# Redesigning a nanobody against a DUF1364 protein

The target is a DUF1364 domain-containing protein from Burkholderiales, and the sequence used may cover only one domain. The site lies where a short loop meets helical segments, and it mixes hydrophobic and charged side chains.

Target sequence: MTARLIGIPKPQTFRSEKLRRAVATLPCQACGRSGSTQAAHANMGKGMGIKASDALVAALCTKCHSELDQGGKMSKVARREFEAEMVLKTYVALIEAGVIGVLK

Starting nanobody: QVQLVESGGGSVQAGGSLRLSCVASGDTSSLYLLGWFRQAPGKEREGVAALKRRFGSTYYADSVKGRFTVSLDNAKNTVYLQMNSLKPEDTALYYCAAAKKGSDDELDPSEYDYWGQGTQVTVSA

Backbone model:
């Protein structure tokens, strides 16, 4: 028998289509427009090939999402900070709208 | 509760340059768009240049592309309009404007919430 430990359990990535649909009903957290919001995954701290969980999504309209993905004039640091801000604003919006809450 | 104050207007001969400044004060962190508009006597106000504050993307009217440059200094809350190769048809009252929400047309004056008093630019032949 090899001396290797039984494999360390991999962290489960949270996935919820229901959450993503709820996020899509919010105004864009960057520009405030309604009607074209998407659940945009944040790529904070990710290496190549790693996707964030559905818990790390931002409510962004199609136009703002495209600008963020294309890189625009933002430095890598500025982009990460912007993504984090958008995820936090989205979380607050979901909580205050009663979409998500604390389980008993 | 945003105030915008323009400066840098004046008179210049055709071919010359001017730089307009607009200082924003108040609740500036909520601003999404910053823009420059102009109005010549007897004409409607028209968009000249705009900038998305967080993304840095810029937009220009076809009549000023390649001659005018909009930029932002976030530390000073100041947006600039560098105007080069000025023409008599650029003569107008120039306004700084800001918006909290995005729009489909960044040069549409109806999409802007806050406006400055304007600064006159006069270009002589």
């Amino acid at each position: 028998m090899t001396a290797r430990l039984i494999g360390i359990p991999k962290p489960q990535t949270f996935r919820s289509e229901k959450l993503r649909r709820a996020v899509a009903t919010l105004p864009c957290q960057a520009c405030g427009r309604s009607g074209s919001t998407q659940a945009a995954h944040a790529n904070m701290g990710k290496g190549m090939g790693i996707k964030a969980s559905d818990a790390l999504v931002a409510a962004l309209c199609t136009k703002c999402h495209s600008e963020l993905d294309q890189g625009g004039k933002m430095s890598k640091v500025a982009r990460r900070e912007f993504e984090a801000e958008m995820v936090l604003k989205t979380y607050v919006a979901l909580i205050e709208a009663g979409v998500i809450g604390v389980l008993k | 509760q945003v105030q915008l104050v323009e400066s840098g207007g004046g008179s210049v001969q055709a071919g010359g340059s001017l730089r307009l400044s607009c200082v924003a004060s108040g609740d500036t962190s909520s601003l999404y768009l910053l823009g420059w508009f102009r109005q010549a006597p007897g004409k409607e106000r028209e968009g000249v240049a705009a900038l998305k504050r967080r993304f840095g993307s810029t937009y220009y009217a076809d009549s000023v592309k390649g001659r005018f440059t909009v930029s932002l200094d976030n530390a000073k809350n100041t947006v600039y309009l560098q105007m080069n190769s000025l023409k008599p048809e650029d003569t107008a009252l120039y306004y700084c404007a800001a918006a909290k929400k995005g729009s489909d047309d960044e040069l549409d004056p109806s999409e802007y919430d806050y406006w400055g008093q304007g600064t006159q630019v006069t270009v002589s032949a």

Nothing here has been assayed: all structures and effects on binding are model predictions. Numbering is sequential along each chain, with no antibody scheme applied. Each variant is compared with the parent sequence, the best design up to that point.

## Y32L

The binder's Tyr32, in CDR1, rests against the target's Ala30, Cys31 and Cys64. Per the model, Y32L probably lowers affinity. The variant has no reliable pose; leucine may be too short to cover the same surface.

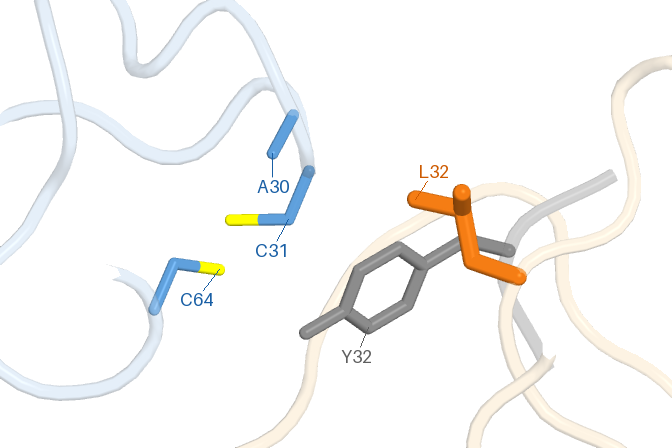
Y32L beside target Ala30, Cys31 and Cys64, with the old side chain gray, the new one orange and target residues blue. The close-ups each come from a single predicted structure, whose polar contacts are dashed; the text goes by what most predictions agree on, which may be fewer bonds.

## R54L + G56R + K100P

In CDR2, Arg54 contacts the target's Phe82 and forms a salt bridge with Glu85, while Gly56 grazes target Lys73. Lys100, in CDR3, brushes target Cys31. The prediction is a loss in affinity, with no clear docking. Arginine near Lys73 could be repelled, and proline could distort CDR3, but these effects cannot be separated.

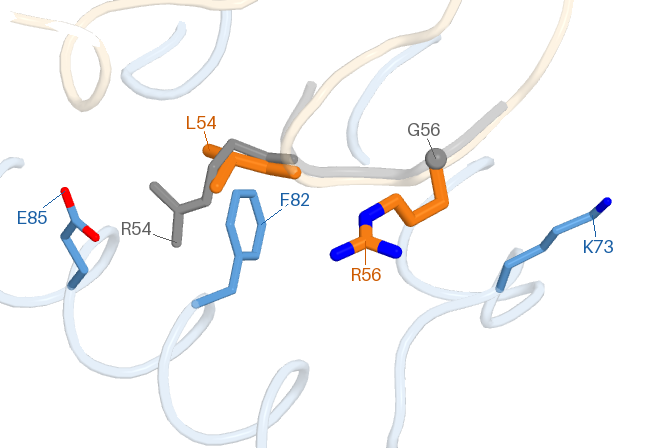
R54L and G56R with target Lys73, Phe82 and Glu85.

## F55V

The binder's Phe55 nestles among target Cys64, Glu67, Leu68, Met74 and Phe82, and its backbone hydrogen-bonds to that of Lys73. When F55V is modeled, the complex is destabilized and its geometry becomes uncertain. Valine is hydrophobic but probably reaches too little of this patch.

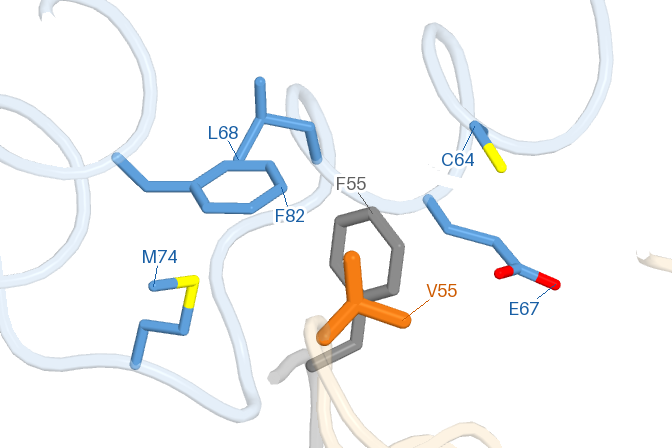
F55V among target Cys64, Glu67, Leu68, Met74 and Phe82.

## G102D

Gly102 in CDR3 makes a backbone-to-backbone hydrogen bond with the target's Cys31. Carrying G102D, the binder is expected to attach less firmly, and it finds no dependable placement. Such a close approach may leave little room for a side chain, especially a charged one.

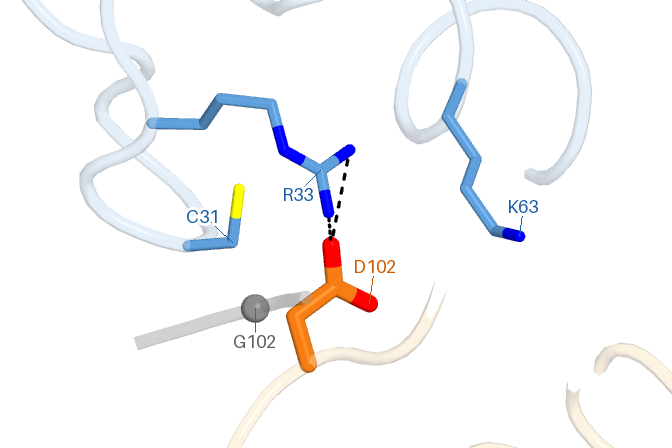
G102D near target Cys31, Arg33 and Lys63.

## S57R + S103A + D104E

The binder's Ser57 hydrogen-bonds to target Glu67, Ser103 has a backbone hydrogen bond with target Lys63, and Asp104 pairs with target Arg33. The variant shows reduced predicted binding and no settled pose. Arginine and glutamate both complement the nearby target charges, so size or geometry may be the problem.

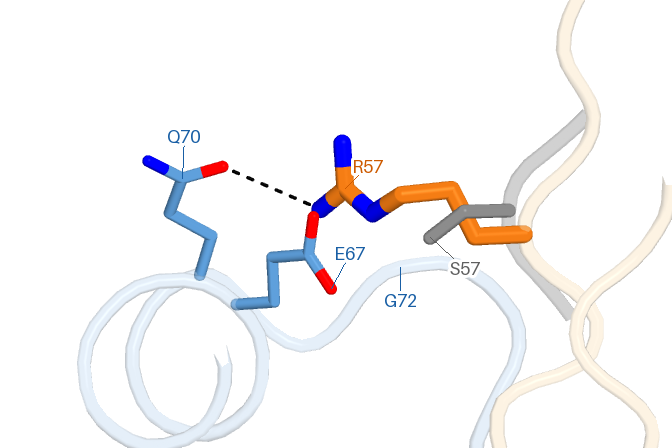
S57R with target Glu67, Gln70 and Gly72.

## F55Y + S103T + D104E

These replacements alter the binder's ring in the target's Leu68 patch and its links to Lys63 and Arg33. By the model's reckoning, the variant is a weaker binder than the parent sequence. Each change is conservative, yet together they leave the docking unresolved, with no identifiable culprit.

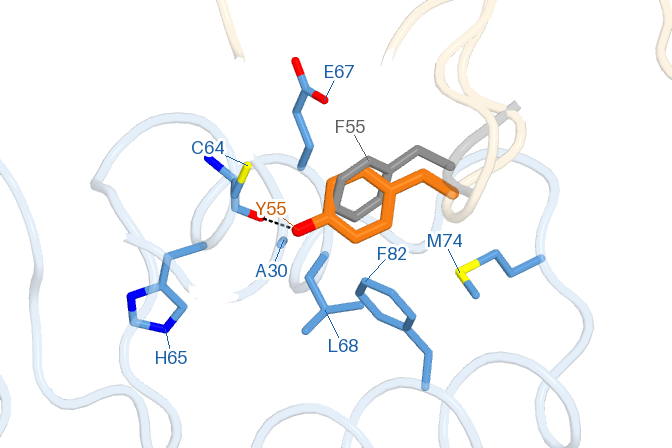
F55Y with target Ala30, Cys64, His65, Glu67, Leu68, Met74 and Phe82.

## S103Y

Here the binder's Ser103, with its backbone hydrogen bond to target Lys63, changes alone. The model suggests that S103Y lowers affinity, and it offers no trustworthy pose. Tyrosine could in principle keep a backbone bond, so its bulk may be unsettling the loop.

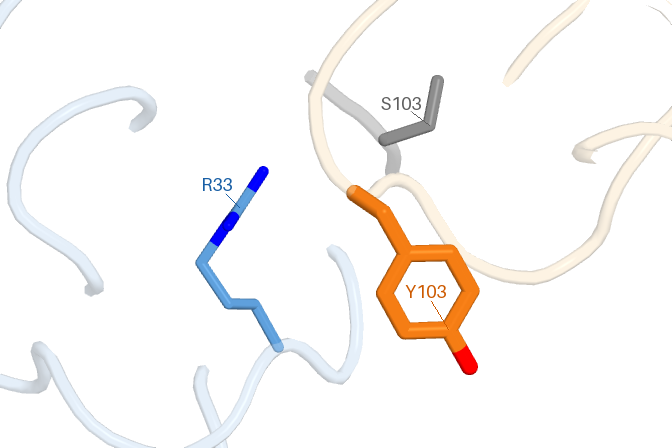
S103Y beside target Arg33.

## F55H + Y59R + S103Q

Phe55 occupies the target's hydrophobic patch, Tyr59 hydrogen-bonds to target Glu67, and Ser103 links to target Lys63. The computed result is a loss in affinity, without a well-defined complex. Histidine may be too polar for the patch, though either other replacement could contribute.

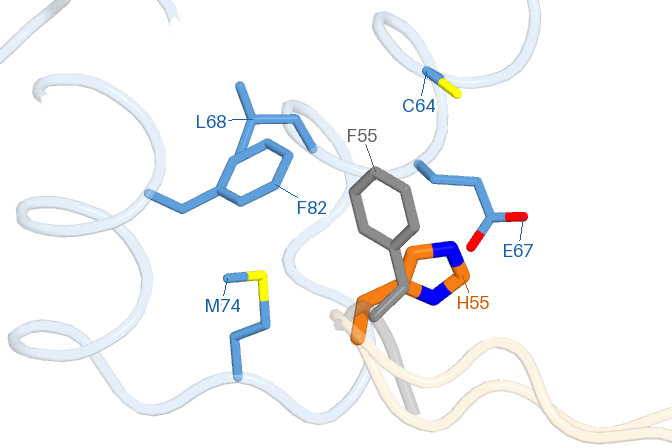
F55H, laid onto the earlier design's pose, with target Cys64, Glu67, Leu68, Met74 and Phe82.

## D104Y

The binder's Asp104 forms a salt bridge with the target's Arg33. Modeling D104Y destabilizes the complex and leaves the binder's position in doubt. Tyrosine cannot supply the negative charge, which plausibly explains the loss.

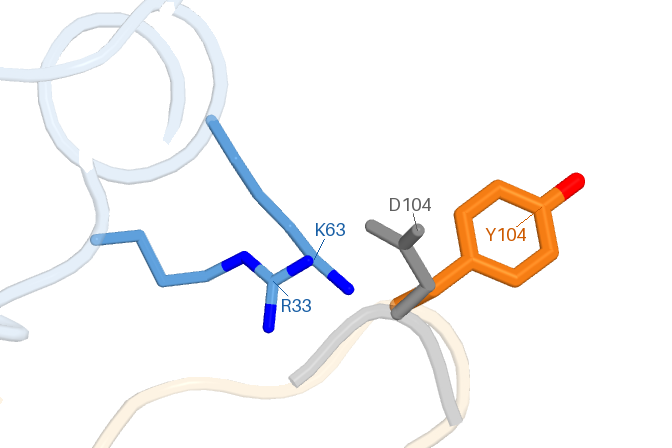
D104Y near target Arg33 and Lys63.

## L33I + F55L + K101S

The binder's Leu33 has no steady target contact, Phe55 sits in the hydrophobic patch, and Lys101 skims target Cys31 and Gly32. With these replacements, the binder is predicted to attach far more firmly, and this variant becomes the parent sequence.

Leu55 keeps the contacts with target Cys64, Glu67, Leu68 and Phe82, but gives up Met74 and the backbone bond to Lys73. Ile33 lightly touches target Cys31, and Ser101 settles against target Gly32. Their neighbors adjust too. The binder's Tyr32 trades Cys64 for Gly32, its Arg54 leaves Phe82, and its Lys52 gains Cys64 while escaping the like charge of Lys63.

Smaller side chains at 55 and 101 may let the loops seat better, but no single replacement can be credited.

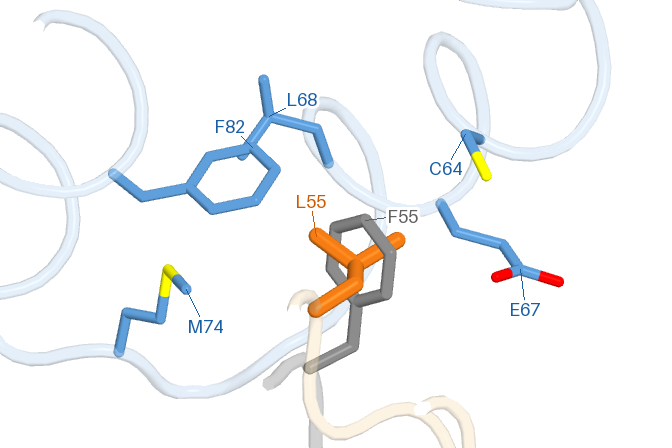
F55L among target Cys64, Glu67, Leu68, Met74 and Phe82.

## K52D

Lys52 in CDR2 now lies against target Cys64 and forms a salt bridge with Glu67. The K52D variant shows greatly reduced binding in the model, with no credible pose. Aspartate probably turns the attraction to Glu67 into repulsion, and it lacks lysine's long aliphatic stem.

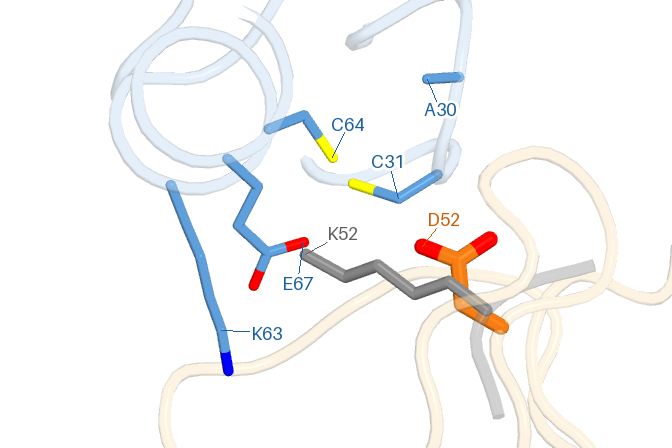
K52D with target Ala30, Cys31, Lys63, Cys64 and Glu67.

## Y32Q + S57Y + K100I

The binder's Tyr32 covers target Ala30, Cys31 and Gly32, Ser57 hydrogen-bonds to Glu67, and Lys100 grazes Cys31 and Gly32. The model rates this variant a weaker binder than the parent sequence.

Gln32 retains only Cys31, which Ile100 just brushes. Tyr57 leans on Glu67 and hydrogen-bonds to target Gln70 instead. That new bond apparently cannot offset the lost Glu67 bond and thinner coverage of the target loop.

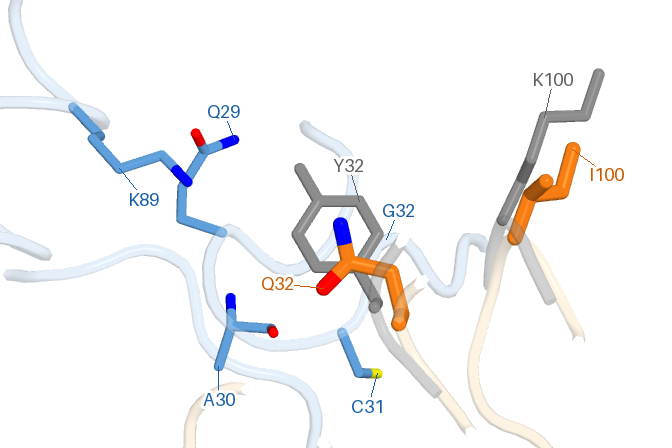
Y32Q and K100I with target Gln29, Ala30, Cys31, Gly32 and Lys89.

## Y32T + K100L + D104S

The binder's Tyr32 and Lys100 meet the same target loop, while Asp104 pairs with Arg33 and has a backbone hydrogen bond with Lys63. Per the model, these replacements probably reduce affinity.

Thr32 touches target Cys31 and hydrogen-bonds to its backbone, but loses Ala30 and Gly32. Leu100 makes only glancing contact with Cys31. Ser104 keeps the Lys63 bond without the salt bridge, and the binder's Glu106 now sits near the like-charged target Glu67. Poorer packing and charge pairing may both contribute.

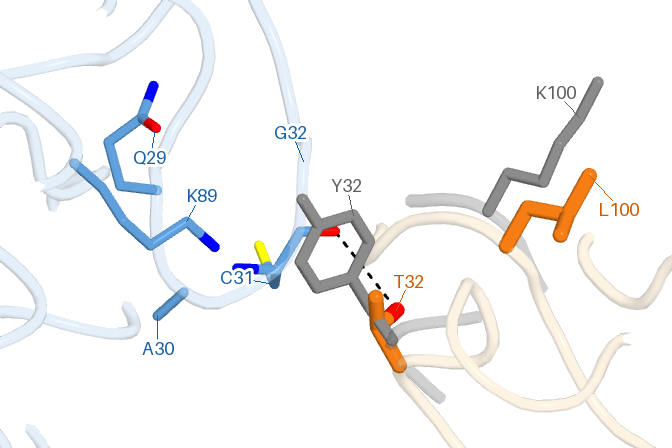
Y32T and K100L with target Gln29, Ala30, Cys31, Gly32 and Lys89.

## K52Y + R54Q + S57K

The binder's Lys52 and Ser57 both engage target Glu67. Its Arg54 pairs with Glu85 but also lies near the positive Lys89. The forecast is a large loss in affinity, with no convincing docking. Removing Lys52 is a likely cause, given K52D, and a lysine at 57 does not appear to compensate.

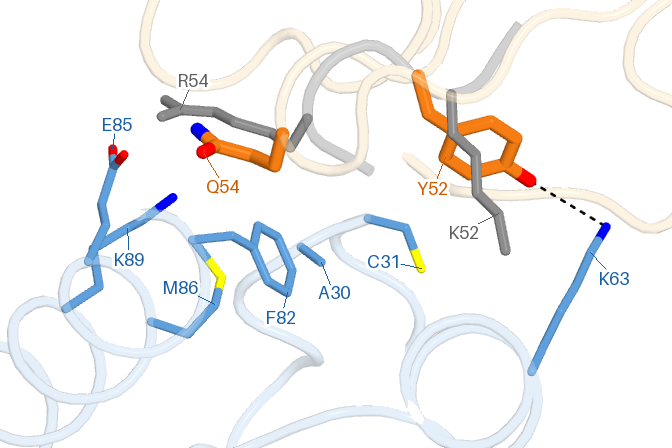
R54Q and K52Y with target Ala30, Cys31, Lys63, Phe82, Glu85, Met86 and Lys89.

## R54L

This time the binder's Arg54, attracted by target Glu85 and opposed by Lys89, changes alone. When R54L is modeled, the complex is stabilized, and the variant becomes the parent sequence.

Leu54 rests against target Ala30. Hydrophobic contact and relief from Lys89 seem to outweigh the lost salt bridge. The earlier loss with R54L may therefore reflect G56R, K100P or the different parent sequence.

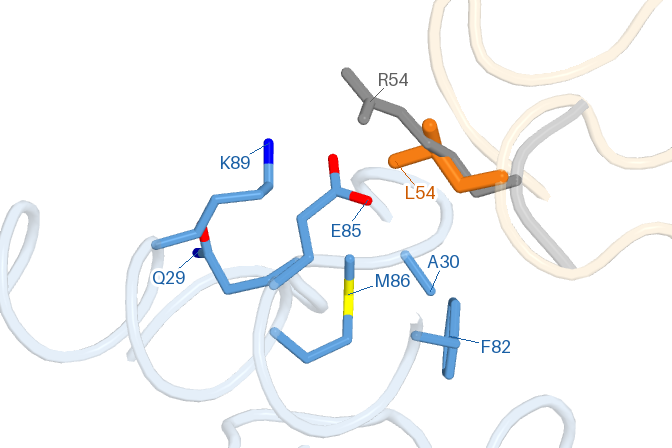
R54L with target Gln29, Ala30, Phe82, Glu85, Met86 and Lys89.

## K52N + L54R + L55F

Lys52 contacts target Cys64 and Glu67, Leu54 touches Ala30, and Leu55 occupies the hydrophobic patch. The replacements at 54 and 55 restore the starting residues. This binder is expected to attach far less firmly, and no pose stands out. The reversions may undo earlier gains, while asparagine at 52 cannot make the Glu67 salt bridge.

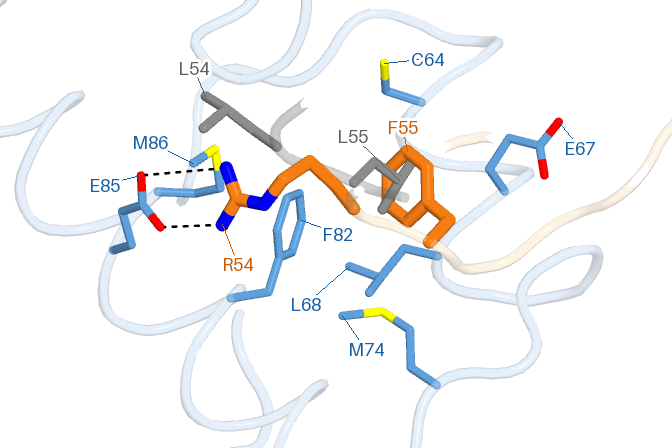
L55F and L54R with target Cys64, Glu67, Leu68, Met74, Phe82, Glu85 and Met86.

## K100Y + S103Y + D104Y

In CDR3, Lys100 skims target Cys31 and Gly32, Ser103 and Asp104 link to Lys63, and Asp104 also pairs with Arg33. The variant shows sharply reduced predicted binding and cannot be placed reliably. The added rings probably crowd the loop while removing a salt bridge, consistent with S103Y and D104Y individually.

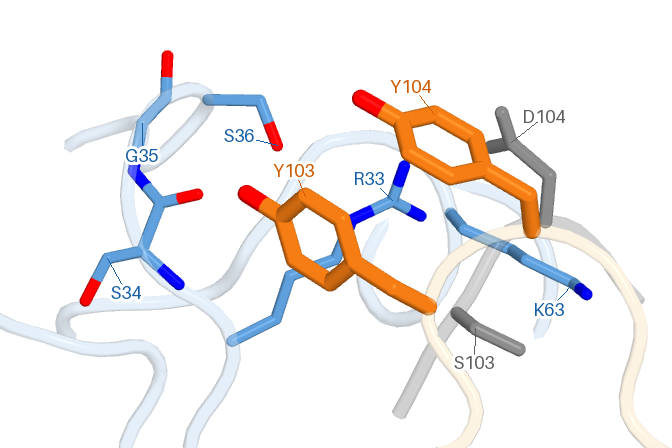
S103Y and D104Y, laid onto the earlier design's pose, with target Arg33, Ser34, Gly35, Ser36 and Lys63.

## The resulting design

The best design carries L33I + R54L + F55L + K101S. It is predicted to bind far better than the starting nanobody, although confidence in its interface is only moderate.

Final sequence: QVQLVESGGGSVQAGGSLRLSCVASGDTSSLYILGWFRQAPGKEREGVAALKRLLGSTYYADSVKGRFTVSLDNAKNTVYLQMNSLKPEDTALYYCAAAKSGSDDELDPSEYDYWGQGTQVTVSA

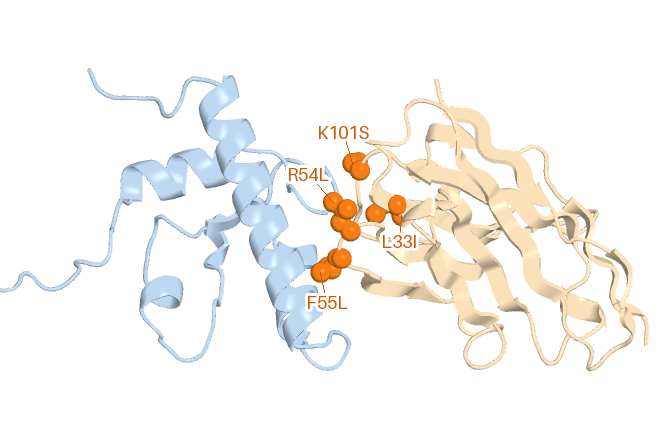
The final complex, with the target pale blue, the binder pale orange and side chains that differ from the start as orange spheres.

## What this target wants

In CDR2, the predictions favor lysine at 52 paired with target Glu67, supported by hydrogen bonds from Ser57 and Tyr59. Leucine at 54 suits target Ala30. Leucine at 55 fits against Cys64, Leu68 and Phe82, although its benefit is seen only alongside Ile33 and Ser101.

The target loop from Ala30 to Gly32 appears to want the broad ring of the binder's Tyr32, plus compact CDR3 residues: Ser101, Gly102 and Ser103. The binder's acidic Asp104 and Glu106 complement target Arg33 and Lys63, though Glu106 is never varied.

The predictions argue against losing the charge at binder position 52 or 104, shrinking 32, using valine at 55, or placing aspartate at 102 or tyrosine at 103. They also suggest checking a salt bridge's surroundings: at 54, where the target presents both Glu85 and Lys89, a neutral hydrophobic side chain is favored over arginine.